Point mutants of a minibinder against Hyphomonas LptE

The target is the LPS-assembly lipoprotein LptE from Hyphomonas.

Target sequence: MKQFFALVAFALIAGCGFKPVYATGAGANYGGAITVEKIDGRSGYILRRALQEELAIGLPNITETASLQITLDEDLTRLAFEQDGAASRSNVTAFGQYTLTRPQGVIRGASKSEVSFGVPSSTFGDISAQKTASERAMRLLAKNIVDDLRRKLSVE

Starting minibinder sequence: HLSPDERSDLTFDMMDRGLQALERELHALEAQIAHNAGDRGLVRRLRRRLEAVSAAYAELFNEAVNY

Computed backbone of the complex, before any changes:
């Protein structure tokens, strides 16, 4: 019972103040902050947080503040069905179109991720499996977007 | 004073922690049902609670998806 109050208290504290602050020196090829704009919904929140984690060390040749905007499209596709017509396997496909805006100009691109999962027969397992698969798809999408950005920025 | 983005992040964090707590309770109820399989009255009561907590879990997940 007392664990319930402790969890609520930690949630309030943990949510208030986490902003990455980097004390990187002026004149390095890194050091500009990358602001990831809000992305709607649970999947957008997870993607934004994963992008912030992947961007923690900055990007090559980003020395002034830049803004990253994502248009997210997430699809759930049924791959196989049980005899009663319920899906027994499903796939999450996440597609992200990104725009990185800098004082020097704009970089655009797109990335995708794909996660397959089995639908369990338990009373809550289909929502739990979908929740987990979506989270994994967003984390993989964030990695793919940042890898793509690093490649594009490194050839400048 | 929190920005709109900071309020949204805090609200989602609270919803996510709620989902995790309900998942733990659902797993605990499943374990109790398996452990007490010989007590049909207790199993029936535990299954009713499992269904109620499952409904709460589905409602919170839908709220988070639409947040």

All structures and binding effects described here are computed predictions, not experimental measurements.

F12R seems, in the model, to hurt binding severely. In the starting design, which serves as the first parent, F12 lies on helix 1 and rests against target R42 and Y45. The mutant cannot be placed reliably on the target. One plausible cause is that the mutation brings a positive charge up against that of target R42. The parent keeps F12.

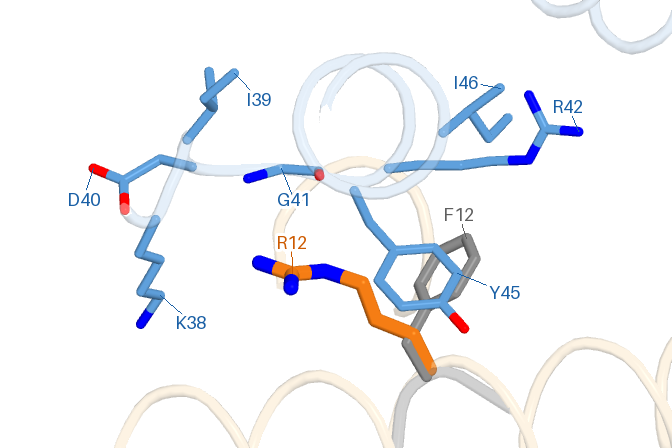
F12R overlaid on the parent pose, with the old side chain in gray, the new one in orange and target residues, including R42, Y45 and I46, in blue. Here and below, any dashes link polar atoms that lie close in one sampled model; a bond that most other predictions lack is treated as absent in the text.

The predicted effect of Y57Q on binding is strongly detrimental. Y57, on binder helix 2, lies against the hydrophobic side chains of target F124 and I127, and with glutamine there no well-defined complex emerges. A smaller, polar amide probably covers this patch poorly, and the tyrosine stays.

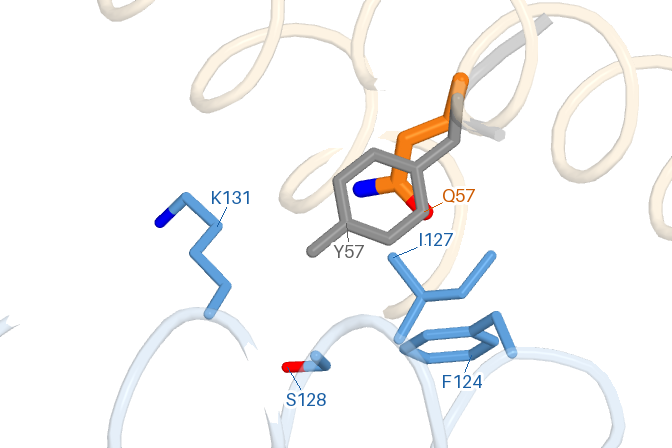
Y57Q overlaid on the parent pose, with target F124, I127, S128 and K131.

Binding-wise, the D5F mutant is predicted to be greatly impaired. D5, near the start of binder helix 1, only grazes target K38 and R48, yet the mutant has no dependable bound arrangement. The loss of such marginal contacts hardly explains the result, although a rigid ring may be difficult to accommodate here. The mutation is dropped.

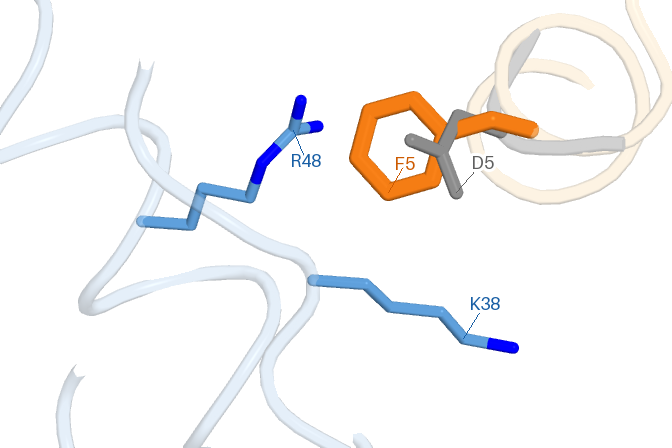
D5F overlaid on the parent pose, with target K38 and R48.

The F12Y mutant shows reduced binding to the target in the model. Tyrosine adds only a hydroxyl to the ring that meets target R42 and Y45, but the placement of the binder becomes uncertain. The contacts offer no clear reason, and the parent is unchanged.

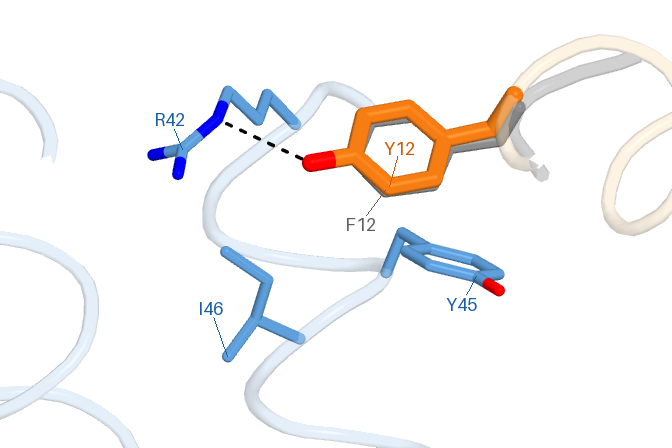
F12Y beside target R42, Y45 and I46.

Given D5L, the model expects improved binding. Where aspartate only skims target K38 and R48, leucine settles against both. Lysine and arginine carry their charges on long aliphatic stems, which may suit a nonpolar side chain that is smaller and more adaptable than phenylalanine. Although binder F61 loses its contact with target Q130, this mutant becomes the parent.

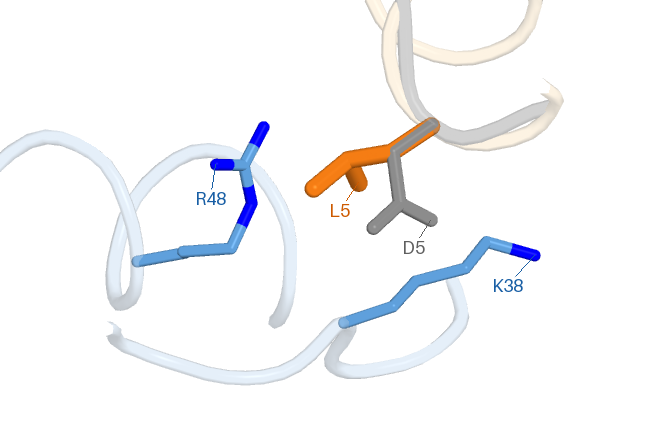
D5L beside target K38 and R48.

F61W seems to help predicted binding. On binder helix 2, tryptophan meets the same target residues as phenylalanine: R42, I127 and K131. Elsewhere, binder D16 gains a salt bridge to target R42, while binder A64 gives up both its packing and its backbone hydrogen bond with that residue. The larger indole may cover the isoleucine and the neighboring basic side chains more fully, but its contribution cannot be separated from these rearrangements. The parent is now D5L/F61W.

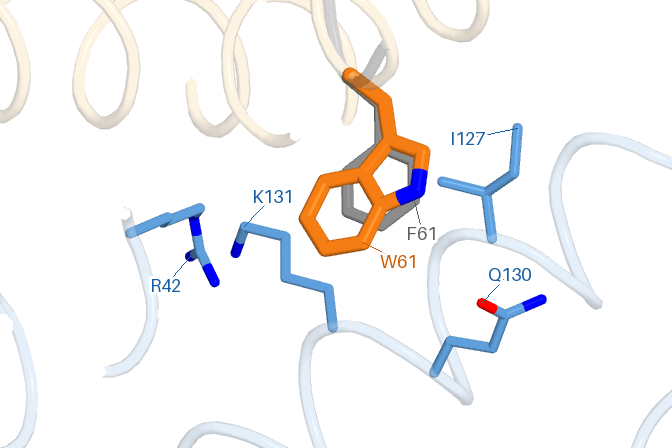
F61W with target R42, I127, Q130 and K131, the previous binder overlaid on the new pose.

The computed effect of P4E on binding is neutral. P4, at the beginning of binder helix 1, has no persistent contact with the target, whereas glutamate forms a salt bridge with target K38. An ion pair at the edge of an interface may do little more than repay the cost of displacing water from its charges. P4E is not carried forward.

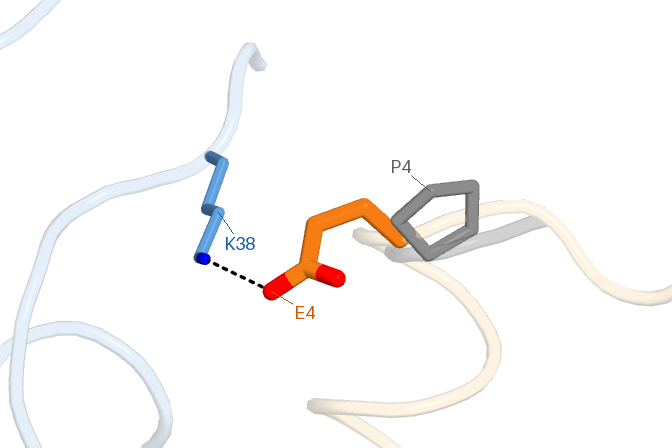
P4E beside target K38.

Binding-wise, F12Y on the D5L/F61W parent is predicted to leave things essentially unchanged. Both rings lie against target G41, R42 and Y45. Tyrosine adds a hydrogen bond to the backbone of target R42, and the binder shifts its position, with no net advantage. The same mutation is unfavorable in the starting design, so its effect appears to depend on the surrounding sequence. F12 is retained.

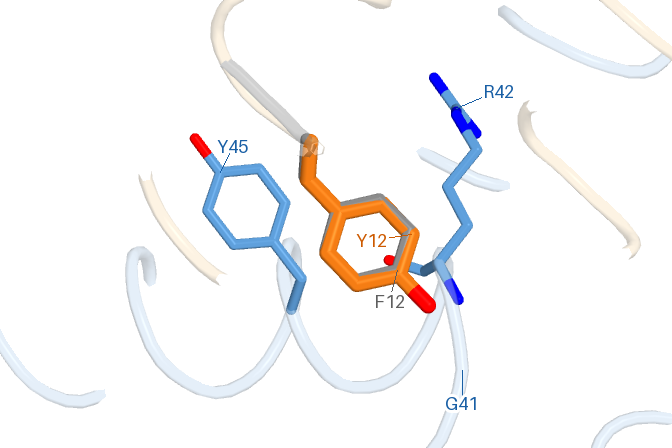
F12Y with target G41, R42 and Y45, the parent overlaid on the mutant pose.

The L5E mutant shows sharply reduced predicted binding. It removes the leucine that rests on target K38 and R48, and the model no longer settles on a complex. Glutamate might seem a natural partner for these basic residues, but both acids tried here fare worse than leucine, suggesting that nonpolar contact of the right shape matters more than charge. L5 remains in the parent.

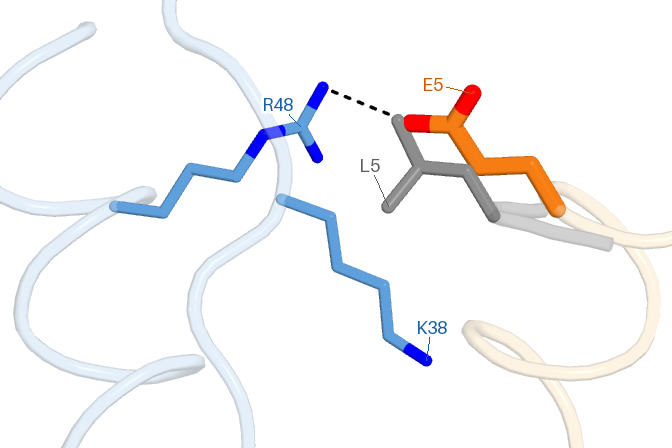
L5E beside target K38 and R48.

Given D9S, the model expects greatly diminished binding. D9, on binder helix 1, sits against target Y45 and forms a salt bridge with target R48, while the serine mutant has no reliable docking position. Serine is shorter and uncharged, so loss of the ion pair is a likely cause. The aspartate is kept.

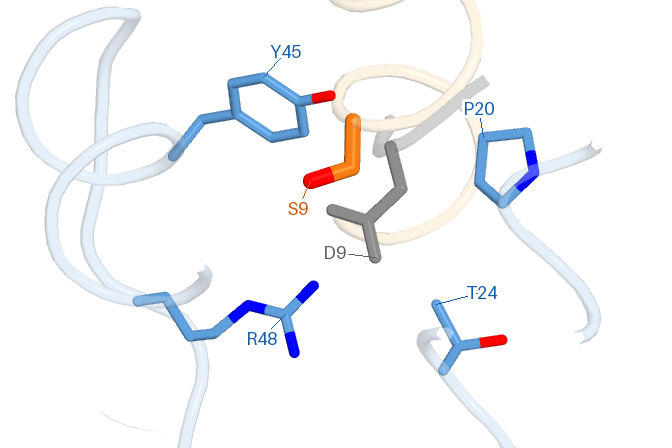
D9S overlaid on the parent pose, with target P20, T24, Y45 and R48.

E23W seems to hurt modelled binding badly. E23, farther along binder helix 1, touches target F124 and pairs with the charge of target K131. With tryptophan, the bound arrangement becomes uncertain. The indole cannot replace the salt bridge and may also be too bulky for the site, and this mutant does not distinguish between those causes. The parent keeps E23.

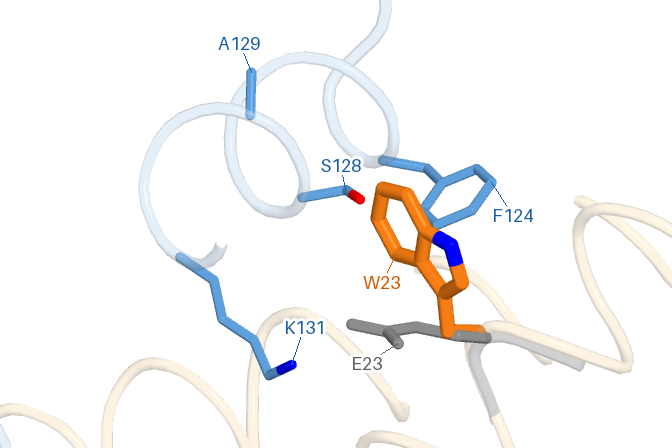
E23W overlaid on the parent pose, with target F124, S128, A129 and K131.

The predicted effect of L26Y on binding is favorable. Leucine and tyrosine at this helix 1 position both contact target F124, so the gain may come from a better fit between aromatic rings than between a ring and an aliphatic side chain. Binder E30, a helical turn away, ceases to touch target F124. The mutation is carried forward, making the parent D5L/L26Y/F61W.

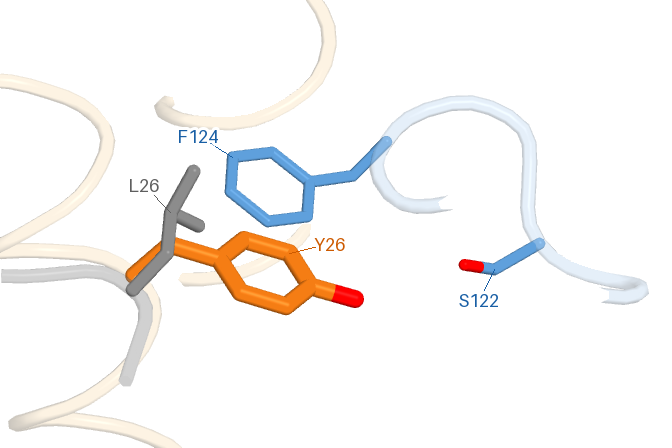
L26Y beside target S122 and F124.

Binding-wise, the H27Y mutant is about unchanged in the model. Histidine at this position on binder helix 1 already leans on target F124, and tyrosine does the same. The smaller ring apparently supplies as much useful contact as the larger one, and H27 stays.

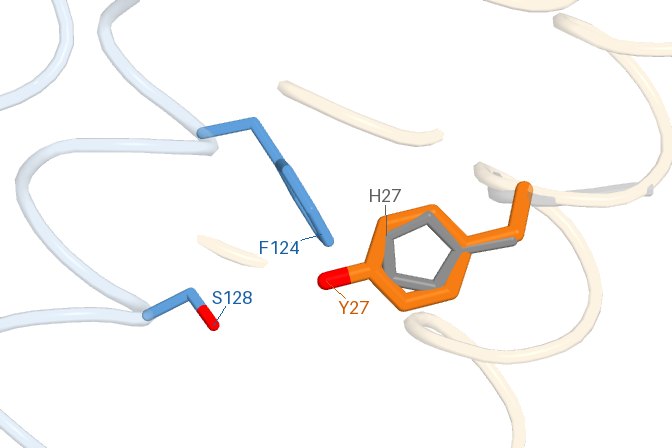
H27Y beside target F124 and S128.

The F12Y mutant of the D5L/L26Y/F61W parent shows essentially unchanged predicted binding. Tyrosine again preserves the contacts with target G41, R42 and Y45 and adds a hydrogen bond to the backbone of target R42. That bond may merely replace one the hydroxyl would otherwise make with water. The mutation is not adopted.

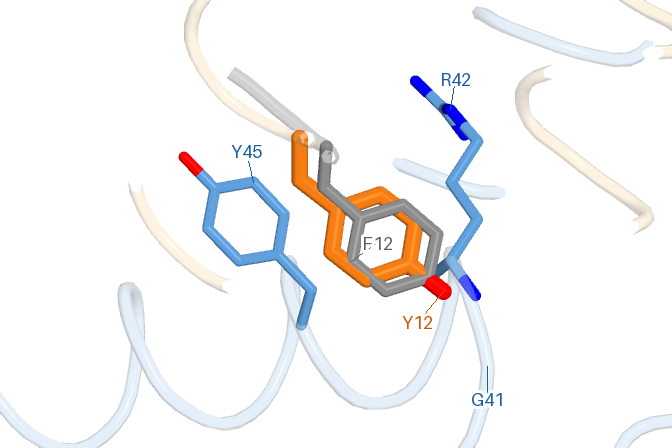
F12Y beside target G41, R42 and Y45.

Given Y26R, the model expects much weaker binding. The parent's tyrosine lies against target F124, whereas the arginine mutant yields no trustworthy complex. Both leucine and tyrosine are accommodated here, which suggests that the target ring needs a largely nonpolar neighbor and is poorly served by a flexible, charged one. Y26 is retained.

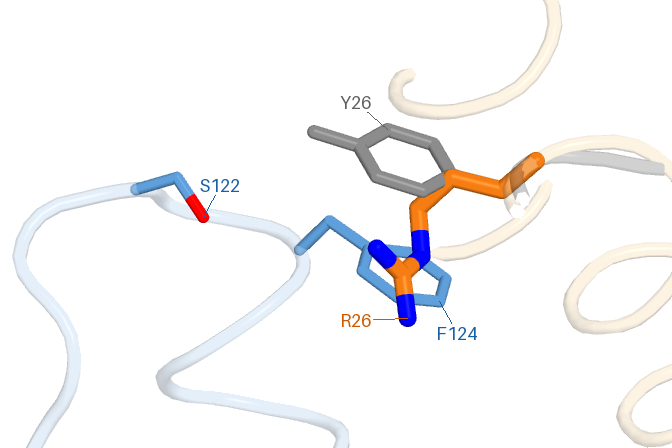
Y26R overlaid on the parent pose, with target S122 and F124.

Y57L seems to hurt predicted binding. Leucine preserves the contacts of this helix 2 position with target F124 and I127 but, unlike tyrosine, does not reach target S128. Binder E23 gains a hydrogen bond to that serine and binder W61 gains contact with target Q130, without making up the difference. Hydrophobicity alone appears insufficient at position 57, and the parent keeps its tyrosine.

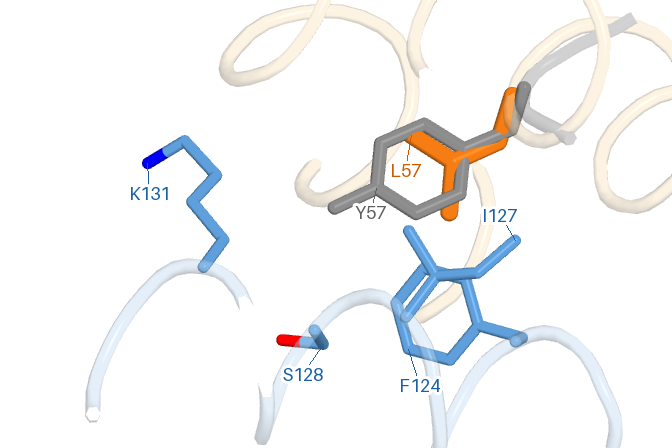
Y57L beside target F124, I127, S128 and K131.

The modelled effect of A64S on binding is neutral. A64, near the end of binder helix 2, makes only glancing contact with target R42 in this parent, and serine forms a hydrogen bond to it. A bond to a flexible residue that water can also solvate may be worth little. A64 stays.

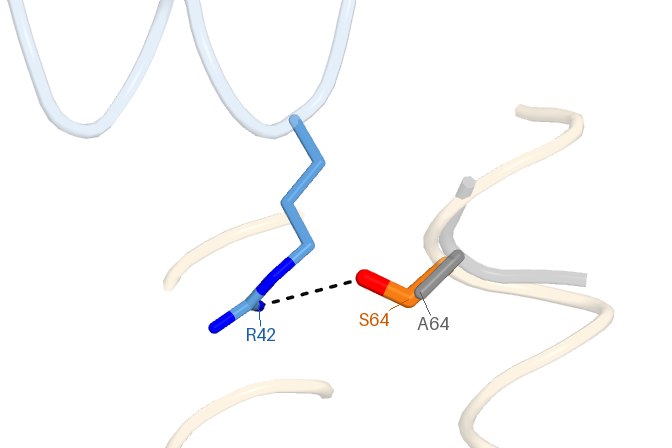
A64S beside target R42.

Binding-wise, the Y57M mutant is predicted to be impaired. Like leucine, methionine touches target F124 and I127 but loses target S128. Binder E23 gains a hydrogen bond to that serine and packs against target K131, while binder H27 loses contact with target F124. Together with the glutamine and leucine mutants, this suggests that the site favors the reach and flat ring of tyrosine, which is again retained.

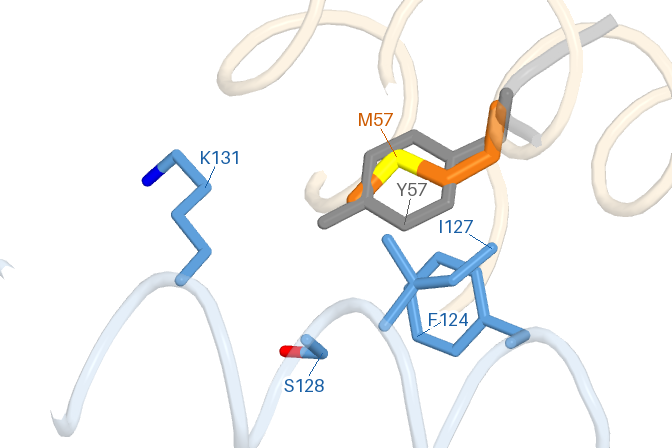
Y57M beside target F124, I127, S128 and K131.

The F12N mutant shows about the same computed binding as the parent. Asparagine maintains contact with target Y45 but gives up those that phenylalanine makes with target G41 and R42. An aromatic ring thus appears dispensable here, at least in this parent, consistent with F12R suffering from the charge or length of arginine. The mutation is not carried forward.

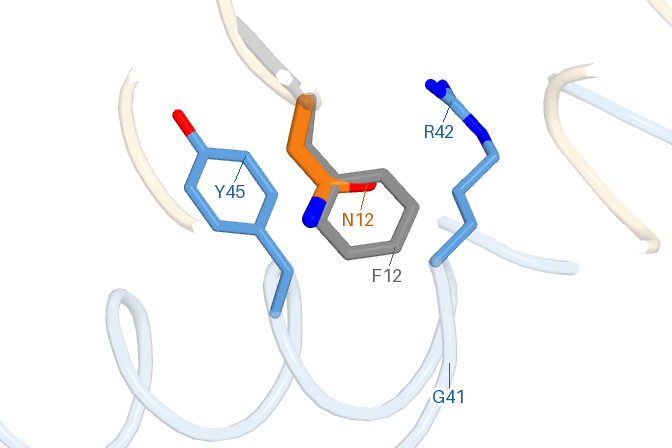
F12N beside target G41, R42 and Y45.

The best design overall is D5L/L26Y/F61W, which has a confidently modelled interface and is predicted to bind far better than the starting design.

Final sequence: HLSPLERSDLTFDMMDRGLQALEREYHALEAQIAHNAGDRGLVRRLRRRLEAVSAAYAELWNEAVNY

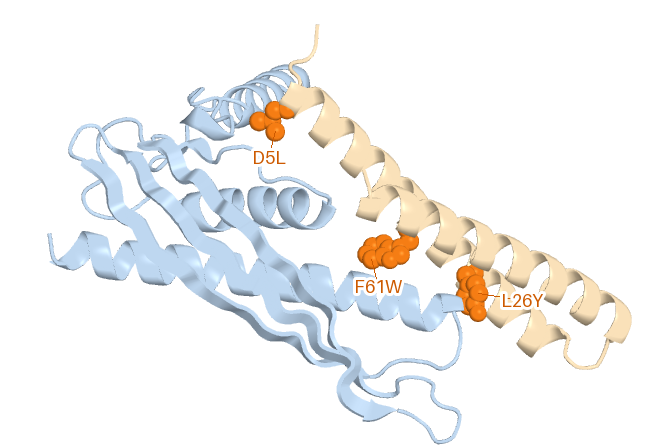
The whole final complex, with the target in pale blue, the binder in pale orange and the side chains changed by D5L/L26Y/F61W as orange spheres.

The predictions favor a binder that surrounds target F124 and I127 with aromatic side chains. Tyrosine is the best residue tried at binder positions 26 and 57, and tryptophan is preferred to phenylalanine at position 61, where it spans target R42, I127 and K131. Histidine and tyrosine serve about equally at position 27. At binder position 5, the preference is for leucine against target K38 and R48, despite their charge.

The predictions also favor keeping binder D9 and E23, the acidic partners of target R48 and K131, respectively. Binder D16 pairs with target R42, though it lies near the like charge of target E135, and binder L19 rests on target K131; neither position is tested by mutation. Binder position 12, beside target Y45, accepts phenylalanine, tyrosine or asparagine in the final background, and added polar contacts at positions 4, 12 and 64 bring no clear predicted gain. The binder changes to avoid, according to the model, are arginine at 12 or 26, phenylalanine or an acid at 5, serine at 9, tryptophan at 23, and glutamine, leucine or methionine at 57.